# Reading a nanobody's interface with a phage tail tube protein

The target is the phage tail tube protein, TTP: MRDLHNNIHPKRVISPVSVSDNTAQVGQIIDRQGYESLEYIIATGSLADADVTFTVLLEESDDSGMSPASAVDDADLLGTEALAGFQYDDDNKTRKLGYKGNKRYTRLTITPVGNTSAALLCAVAVLGDPANAPTDNPPE

The starting binder is a nanobody: QLQLVESGGGLVQAGGSLRLSCTASGSTFYMGWFRQGPGKEREFVAVIRIDKGKIYYVDSVKGRFTISRDNAKNTLYLQMNSLKSEDTAVYYCAAVEYDRPGTMYWGKGTRVTVSS

A model of the two together, with the target as the first chain:
């Protein structure tokens, strides 16, 4: 009854990508309508640069275009943006960041700092506590 | 907690120069500059790794912009030469504190307008 499979809806946030410069990776906007919970998941592959760090920002808005958007207050996060970040020695790992705010739309951004070499990463959002279960499969 | 105060923005003609400065209230791992042009997302401009002095630039500013630092004043400078209308933006000082993973800290921004 309380299986994950029928009670989560994963959404792509940042498609698997190789980042070789310091361009911010802006995730797709997530619409939370119909779900009471949201968790972001980040996975890393090889992180070739010896010095890079990756910072994480979660933004929220009631505007579907996120214009304007505001950084999520720490009180509305589960975990911290700092703990969701990673650096050069965090190959082949995961990170998570939850949202408990009340805005309809969220957007995750991962910003490389000091990068010169390929960094493999992706992100998904897991929407949970659905108004209507079972959730769609495939989700998208 | 970490505070960043920028200055030096203004109006300048294309081909001109400006120097931005940013003073940090504490120790930083990376410090640098991002910018947000009209109707655009905030983008990376330049950053320095404080302990090793390695400097990174976005390709569009290489050869025109130069980071320098006054360690005694805990102040970072961005010398912007050969300015183009495309450089018009609010420029934000940014920093990452030591330890991993870090949070990006932002200044309030200083406006740079390049007129043709």
């Amino acid at each position: 009854m309380r299986d994950l499979h029928n009670n989560i809806h994963p959404k792509r946030v940042i498609s698997p990508v190789s980042v070789s410069d310091n361009t911010a990776q802006v995730g797709q906007i997530i619409d939370r309508q119909g779900y009471e919970s949201l968790e972001y998941i980040i996975a890393t592959g090889s992180l070739a640069d010896a010095d890079v760090t990756f910072t994480v920002l979660l933004e929220e808005s009631d505007d579907s275009g996120m214009s304007p958007a505001s950084a999520v207050d720490d009180a509305d996060l589960l975990g911290t943006e700092a703990l969701a970040g990673f650096q050069y020695d965090d190959d082949n790992k995961t990170r998570k960041l939850g949202y408990k705010g009340n805005k309809r739309y969220t957007r995750l951004t991962i910003t490389p700092v000091g990068n010169t070499s390929a960094a493999l990463l992706c992100a998904v959002a897991v929407l949970g506590d659905p108004a209507n279960a079972p959730t769609d499969n495939p989700p998208e | 907690q970490l505070q960043l105060v920028e200055s030096g923005g203004g109006l300048v003609q294309a081909g001109g120069s400006l120097r931005l400065s940013c003073t940090a209230s504490g120790s930083t791992f990376y410090m640098g500059w991002f910018r947000q042009g009209p109707g655009k997302e905030r983008e990376f401009v330049a950053v320095i790794r404080i302990d090793k002095g390695k400097i990174y630039y976005v390709d569009s500013v290489k050869g025109r912009f130069t980071i320098s630092r006054d360690n005694a004043k805990n102040t970072l400078y961005l010398q912007m030469n050969s300015l183009k209308s495309e450089d018009t933006a609010v420029y934000y000082c940014a920093a990452v504190e030591y330890d991993r993973p870090g949070t990006m800290y932002w200044g309030k921004g200083t406006r740079v307008t390049v007129s043709s």

The site centres on target strands carrying T53, T55, T111 and V113, bordered by loops around D51 and G114 and a helix containing A82. Numbering runs sequentially along each chain, without an antibody scheme. All structures and outcomes here are computed, and none has been checked by experiment.

Each round edits the current lead, the best design so far, beginning with the starting nanobody.

## Across the strands and loops

Binder K54 grazes target D51 and T116, while binder P101 rests against A82, L83 and G85. How does K54E with P101G compare with the current lead? Its predicted affinity falls far short, and no reliable pose emerges. Glutamate may repel D51, and glycine may loosen the binder's loop, but their effects cannot be separated.

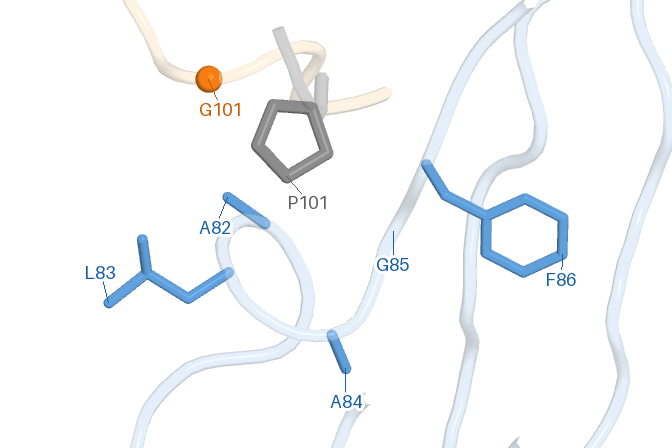
P101G overlaid on the earlier pose near target A82, L83 and G85, with the old side chain gray, the new orange and target residues blue. Each close-up shows one of several predicted models, with close polar atoms joined by dashes; the description keeps to bonds found in a majority of the models.

Binder Y56 hydrogen-bonds to the target's G114 backbone and touches G114 and T116. Binder R100 meets Q87 and forms salt bridges with D89 and D90. Is Y56D with R100I enhancing, reducing or neutral for affinity? Strongly reducing, in the prediction. The placement is uncertain, but losing an aromatic ring or a complementary charge could explain it.

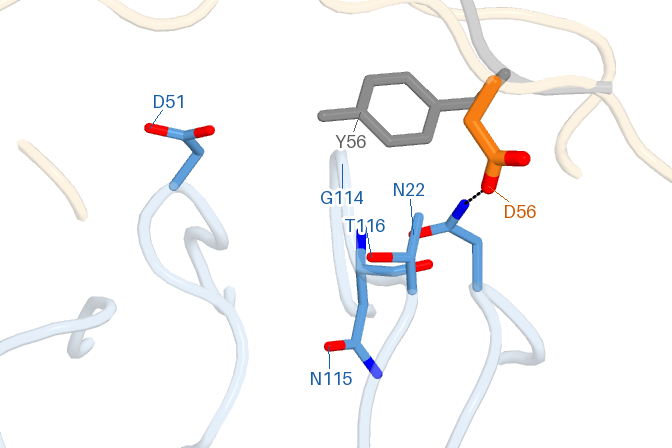
Y56D beside target D51, G114 and T116.

Binder Y30 hydrogen-bonds to the target's D51 backbone and covers T53, V113 and G114, while binder V47 touches V113. Would Y30T with V47G be worth keeping? No, predicted binding declines steeply, with no convincing pose. Both edits shrink side chains, probably stripping cover from hydrophobic V113.

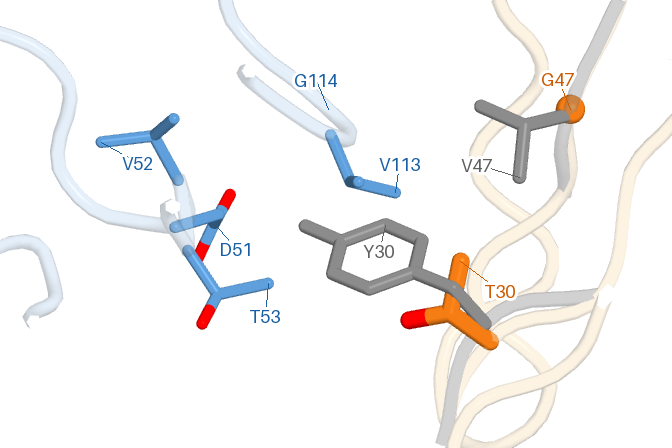
Y30T and V47G on the earlier pose, near target D51, T53 and V113.

Does binding go down when V47N and P101T alter the binder's contacts with target V113 and the A82 patch? Yes, it is predicted to drop sharply, and the pose is unresolved. Polar asparagine may suit V113 poorly, while threonine lacks proline's shape-fixing ring.

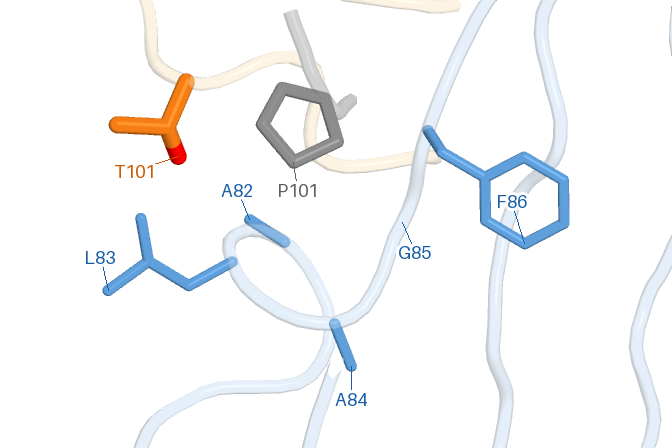
P101T on the earlier pose, near target A82, L83 and G85.

Binder K54 only brushes target D51 and T116, so how does K54S fare alone? Modelled binding is far weaker, with no dependable placement. Such light contacts do not explain the loss, though lysine's longer-range attraction to D51 might.

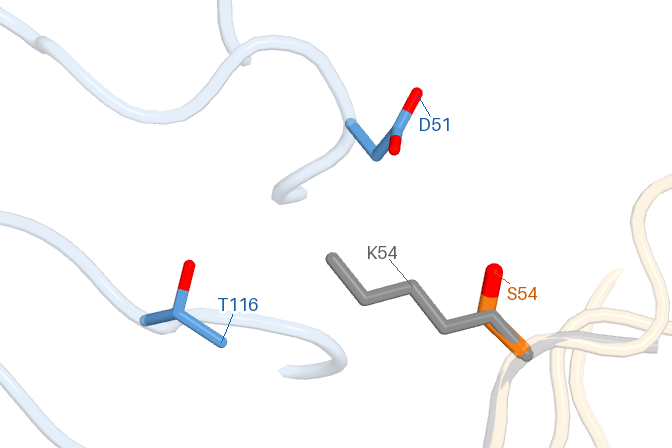
K54S on the earlier pose, near target D51 and T116.

Binder Y56 lies against the target's G114 loop, and binder G102 skims T55 and A82. How should Y56G with G102Q be classed? As a large loss of predicted affinity, without a settled pose. Removing the ring may leave a gap, and glutamine may crowd a tight spot.

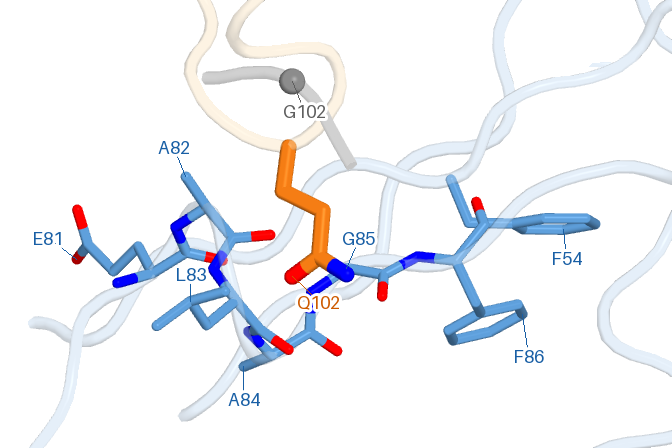
G102Q on the earlier pose, near target F54, E81 and A82.

Binder V96 touches target V113, and binder P101 sits on the A82 patch. Are V96H and P101K worth adopting? No, computed binding is much poorer, and the complex is uncertain. Both put larger, polar groups at nonpolar contacts, a plausible mismatch.

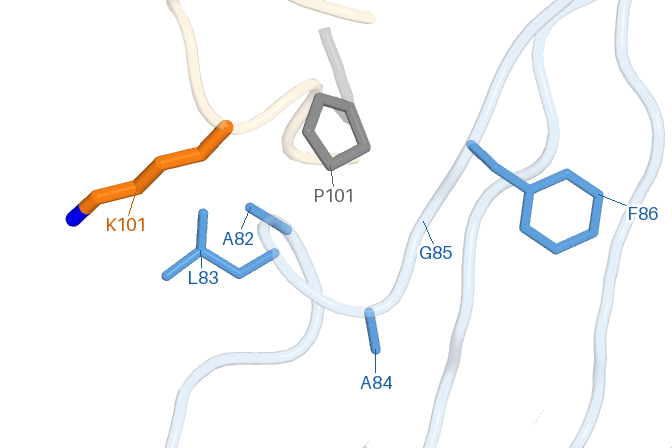
P101K on the earlier pose, near target A82, L83 and G85.

Does binding fall with V96P alone, at that same contact with target V113? Yes, the prediction drops heavily and offers no trustworthy pose. Proline lacks a backbone NH and may distort the binder strand that presents this contact.

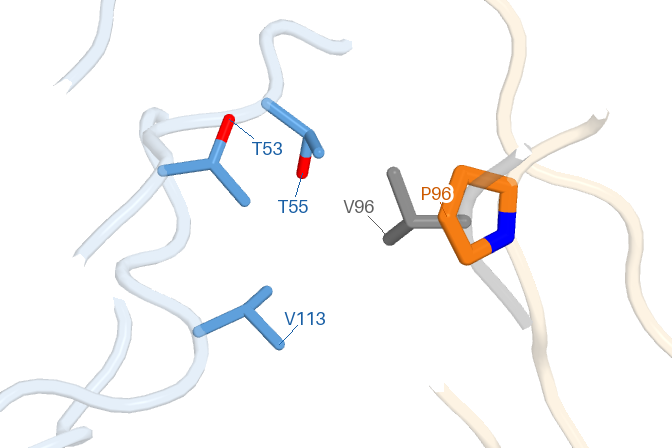
V96P on the earlier pose, near target T53, T55 and V113.

## The G114 loop and the helix

Binder Y56 offers the target's G114 both a ring and a hydrogen bond. How does Y56F compare with the current lead, still the starting design? It falls short in predicted affinity, with no clear pose. Only the hydroxyl is removed, suggesting that a polar group on this ring helps.

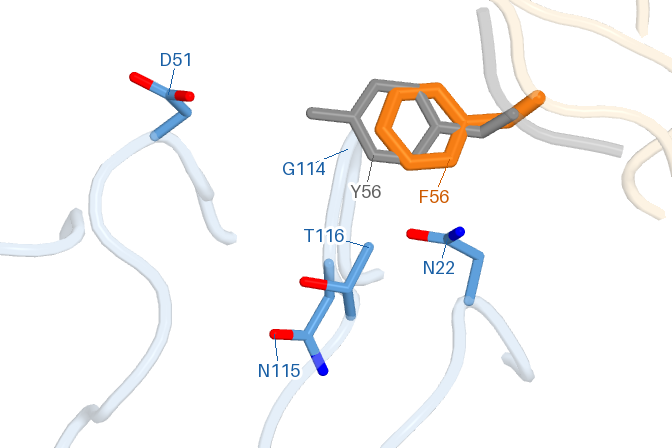
Y56F beside target G114, N115 and T116.

Binder T103 barely reaches target A82, while Y56 holds the G114 loop. Does Y56H with T103K enhance affinity, reduce it or leave it level? It greatly enhances predicted affinity, and this variant becomes the current lead.

H56 touches G114 without the hydrogen bond, and K103 lies against A82 and forms a salt bridge with target E81. Binder K54 gains a salt bridge to D51, and binder G102 makes a backbone-to-backbone hydrogen bond with target V56. Binder R100 trades Q87, D89 and D90 for A82. The new charge pairs may seat the binder better, though neither edit is tested alone.

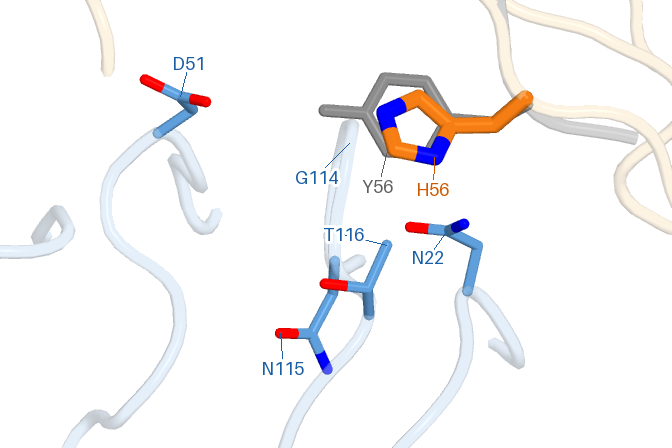
Y56H beside target G114, N115 and T116.

With binder G102 now bonded to the target's V56 backbone, would G102Y be worth keeping? No, expected binding declines severely, and no firm pose remains. Such a close backbone approach probably leaves little room for a side chain, which also fits the G102Q variant.

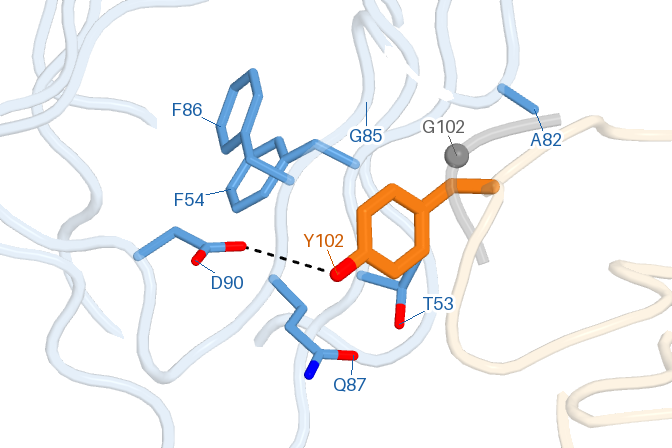
G102Y among target T53, F54, A82 and Q87.

## The rim and the central strands

Binder T28 has no lasting contact with the target. Does T28L lower binding? No, predicted binding rises instead, and the edit joins the current lead. L28 makes no steady contact either, so the contacts leave this gain unexplained.

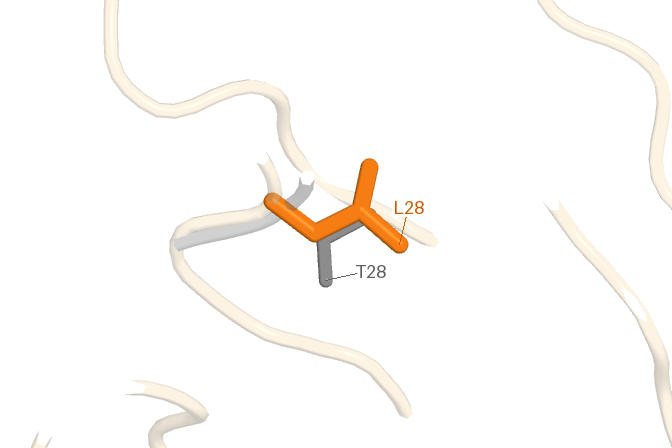
T28L, with no target residue close enough to draw.

Binder R49 forms a salt bridge with target D51, and binder M104 lies across T55 and T111. How does R49Y with M104L measure up? It trails the current lead badly in predicted affinity, and its placement is unclear. Tyrosine cannot supply the positive charge, and branched leucine may fit the strands less well than flexible methionine.

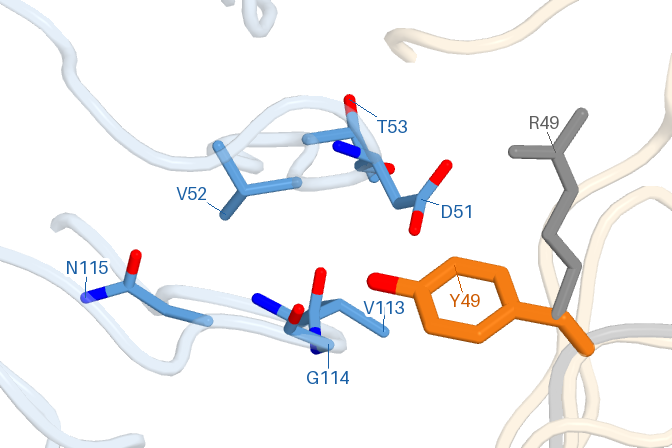
R49Y on the earlier pose, near target D51, V113 and G114.

Binder H56 touches target G114, with M104 still on T55 and T111. Where does H56L with M104F belong? Among the large reductions in modelled affinity. Yet L56 reaches G114 and T116, and F104 adds V113 to methionine's contacts. Binder K54 also gains a salt bridge to target D49 and a hydrogen bond to the G114 backbone. These contacts do not explain the decline, and touching more residues need not mean fitting better.

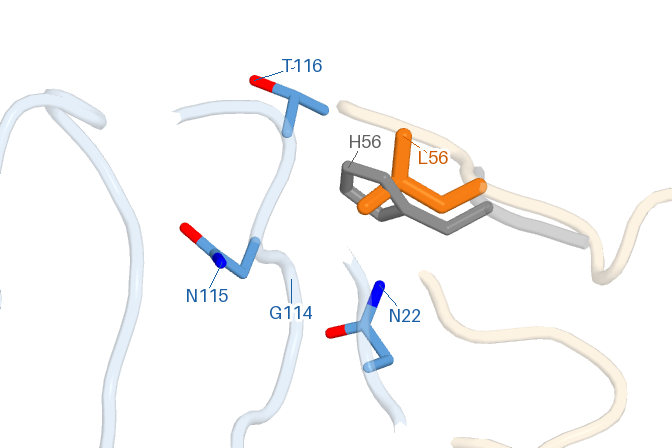
H56L beside target N22, G114 and T116.

Binder V96 meets target V113, while binder K103 pairs with E81 and leans on A82. Should V96R with K103L be adopted? No, predicted binding is far poorer, without a credible pose. A charge arrives at a hydrophobic contact and another leaves a salt bridge, and either could be costly.

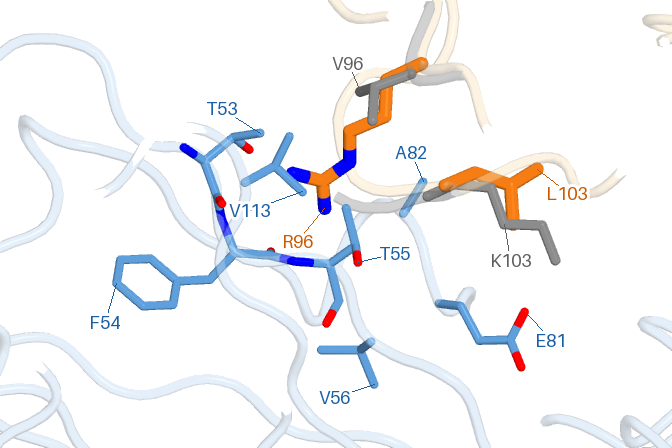
V96R and K103L on the earlier pose, near target V113, E81 and A82.

Binder H56 rests on target G114, and binder E97 has no consistent target contact. Does binding go down after H56Y with E97L? No, it is predicted to go up, and both edits enter the current lead. Y56 regains its hydrogen bond to the G114 backbone and its T116 contact, and binder V47 touches V113 again. L97 has no steady target partner. The restored contacts plausibly help, but an indirect effect of L97 is also possible.

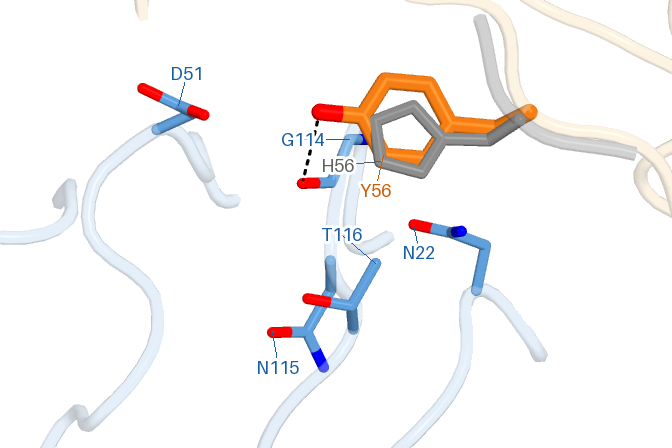
H56Y beside target G114, N115 and T116.

## What the target wants

The best design overall carries T28L, E97L and T103K, and is predicted to bind far better than the start: QLQLVESGGGLVQAGGSLRLSCTASGSLFYMGWFRQGPGKEREFVAVIRIDKGKIYYVDSVKGRFTISRDNAKNTLYLQMNSLKSEDTAVYYCAAVLYDRPGKMYWGKGTRVTVSS

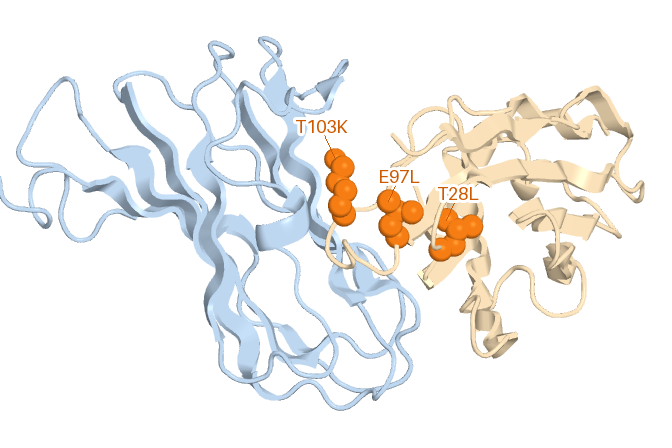
The final complex, with the target pale blue, the binder pale orange and side chains that differ from the start as orange spheres.

The predictions favor nonpolar cover over the target's strands. Binder Y30, V47 and V96 surround V113, F29 meets T53, and F34 and M104 cover T111. Nearby, binder F44 rests on target N22.

At the edges, they favor positive side chains, with binder R49, K52 and K54 near target D51, and binder K103 opposite E81. Binder position 56 does best with a ring bearing a polar group, and the tyrosines at 30 and 56 both hydrogen-bond to target backbone. Binder P101 and G102 appear to supply the shape for a close backbone approach.

The predictions argue against removing the charge at binder position 54, putting proline at 96 or adding bulk at 102. Less directly, paired edits warn against shrinking Y30, making V47 or V96 polar, or replacing R49, P101 or M104.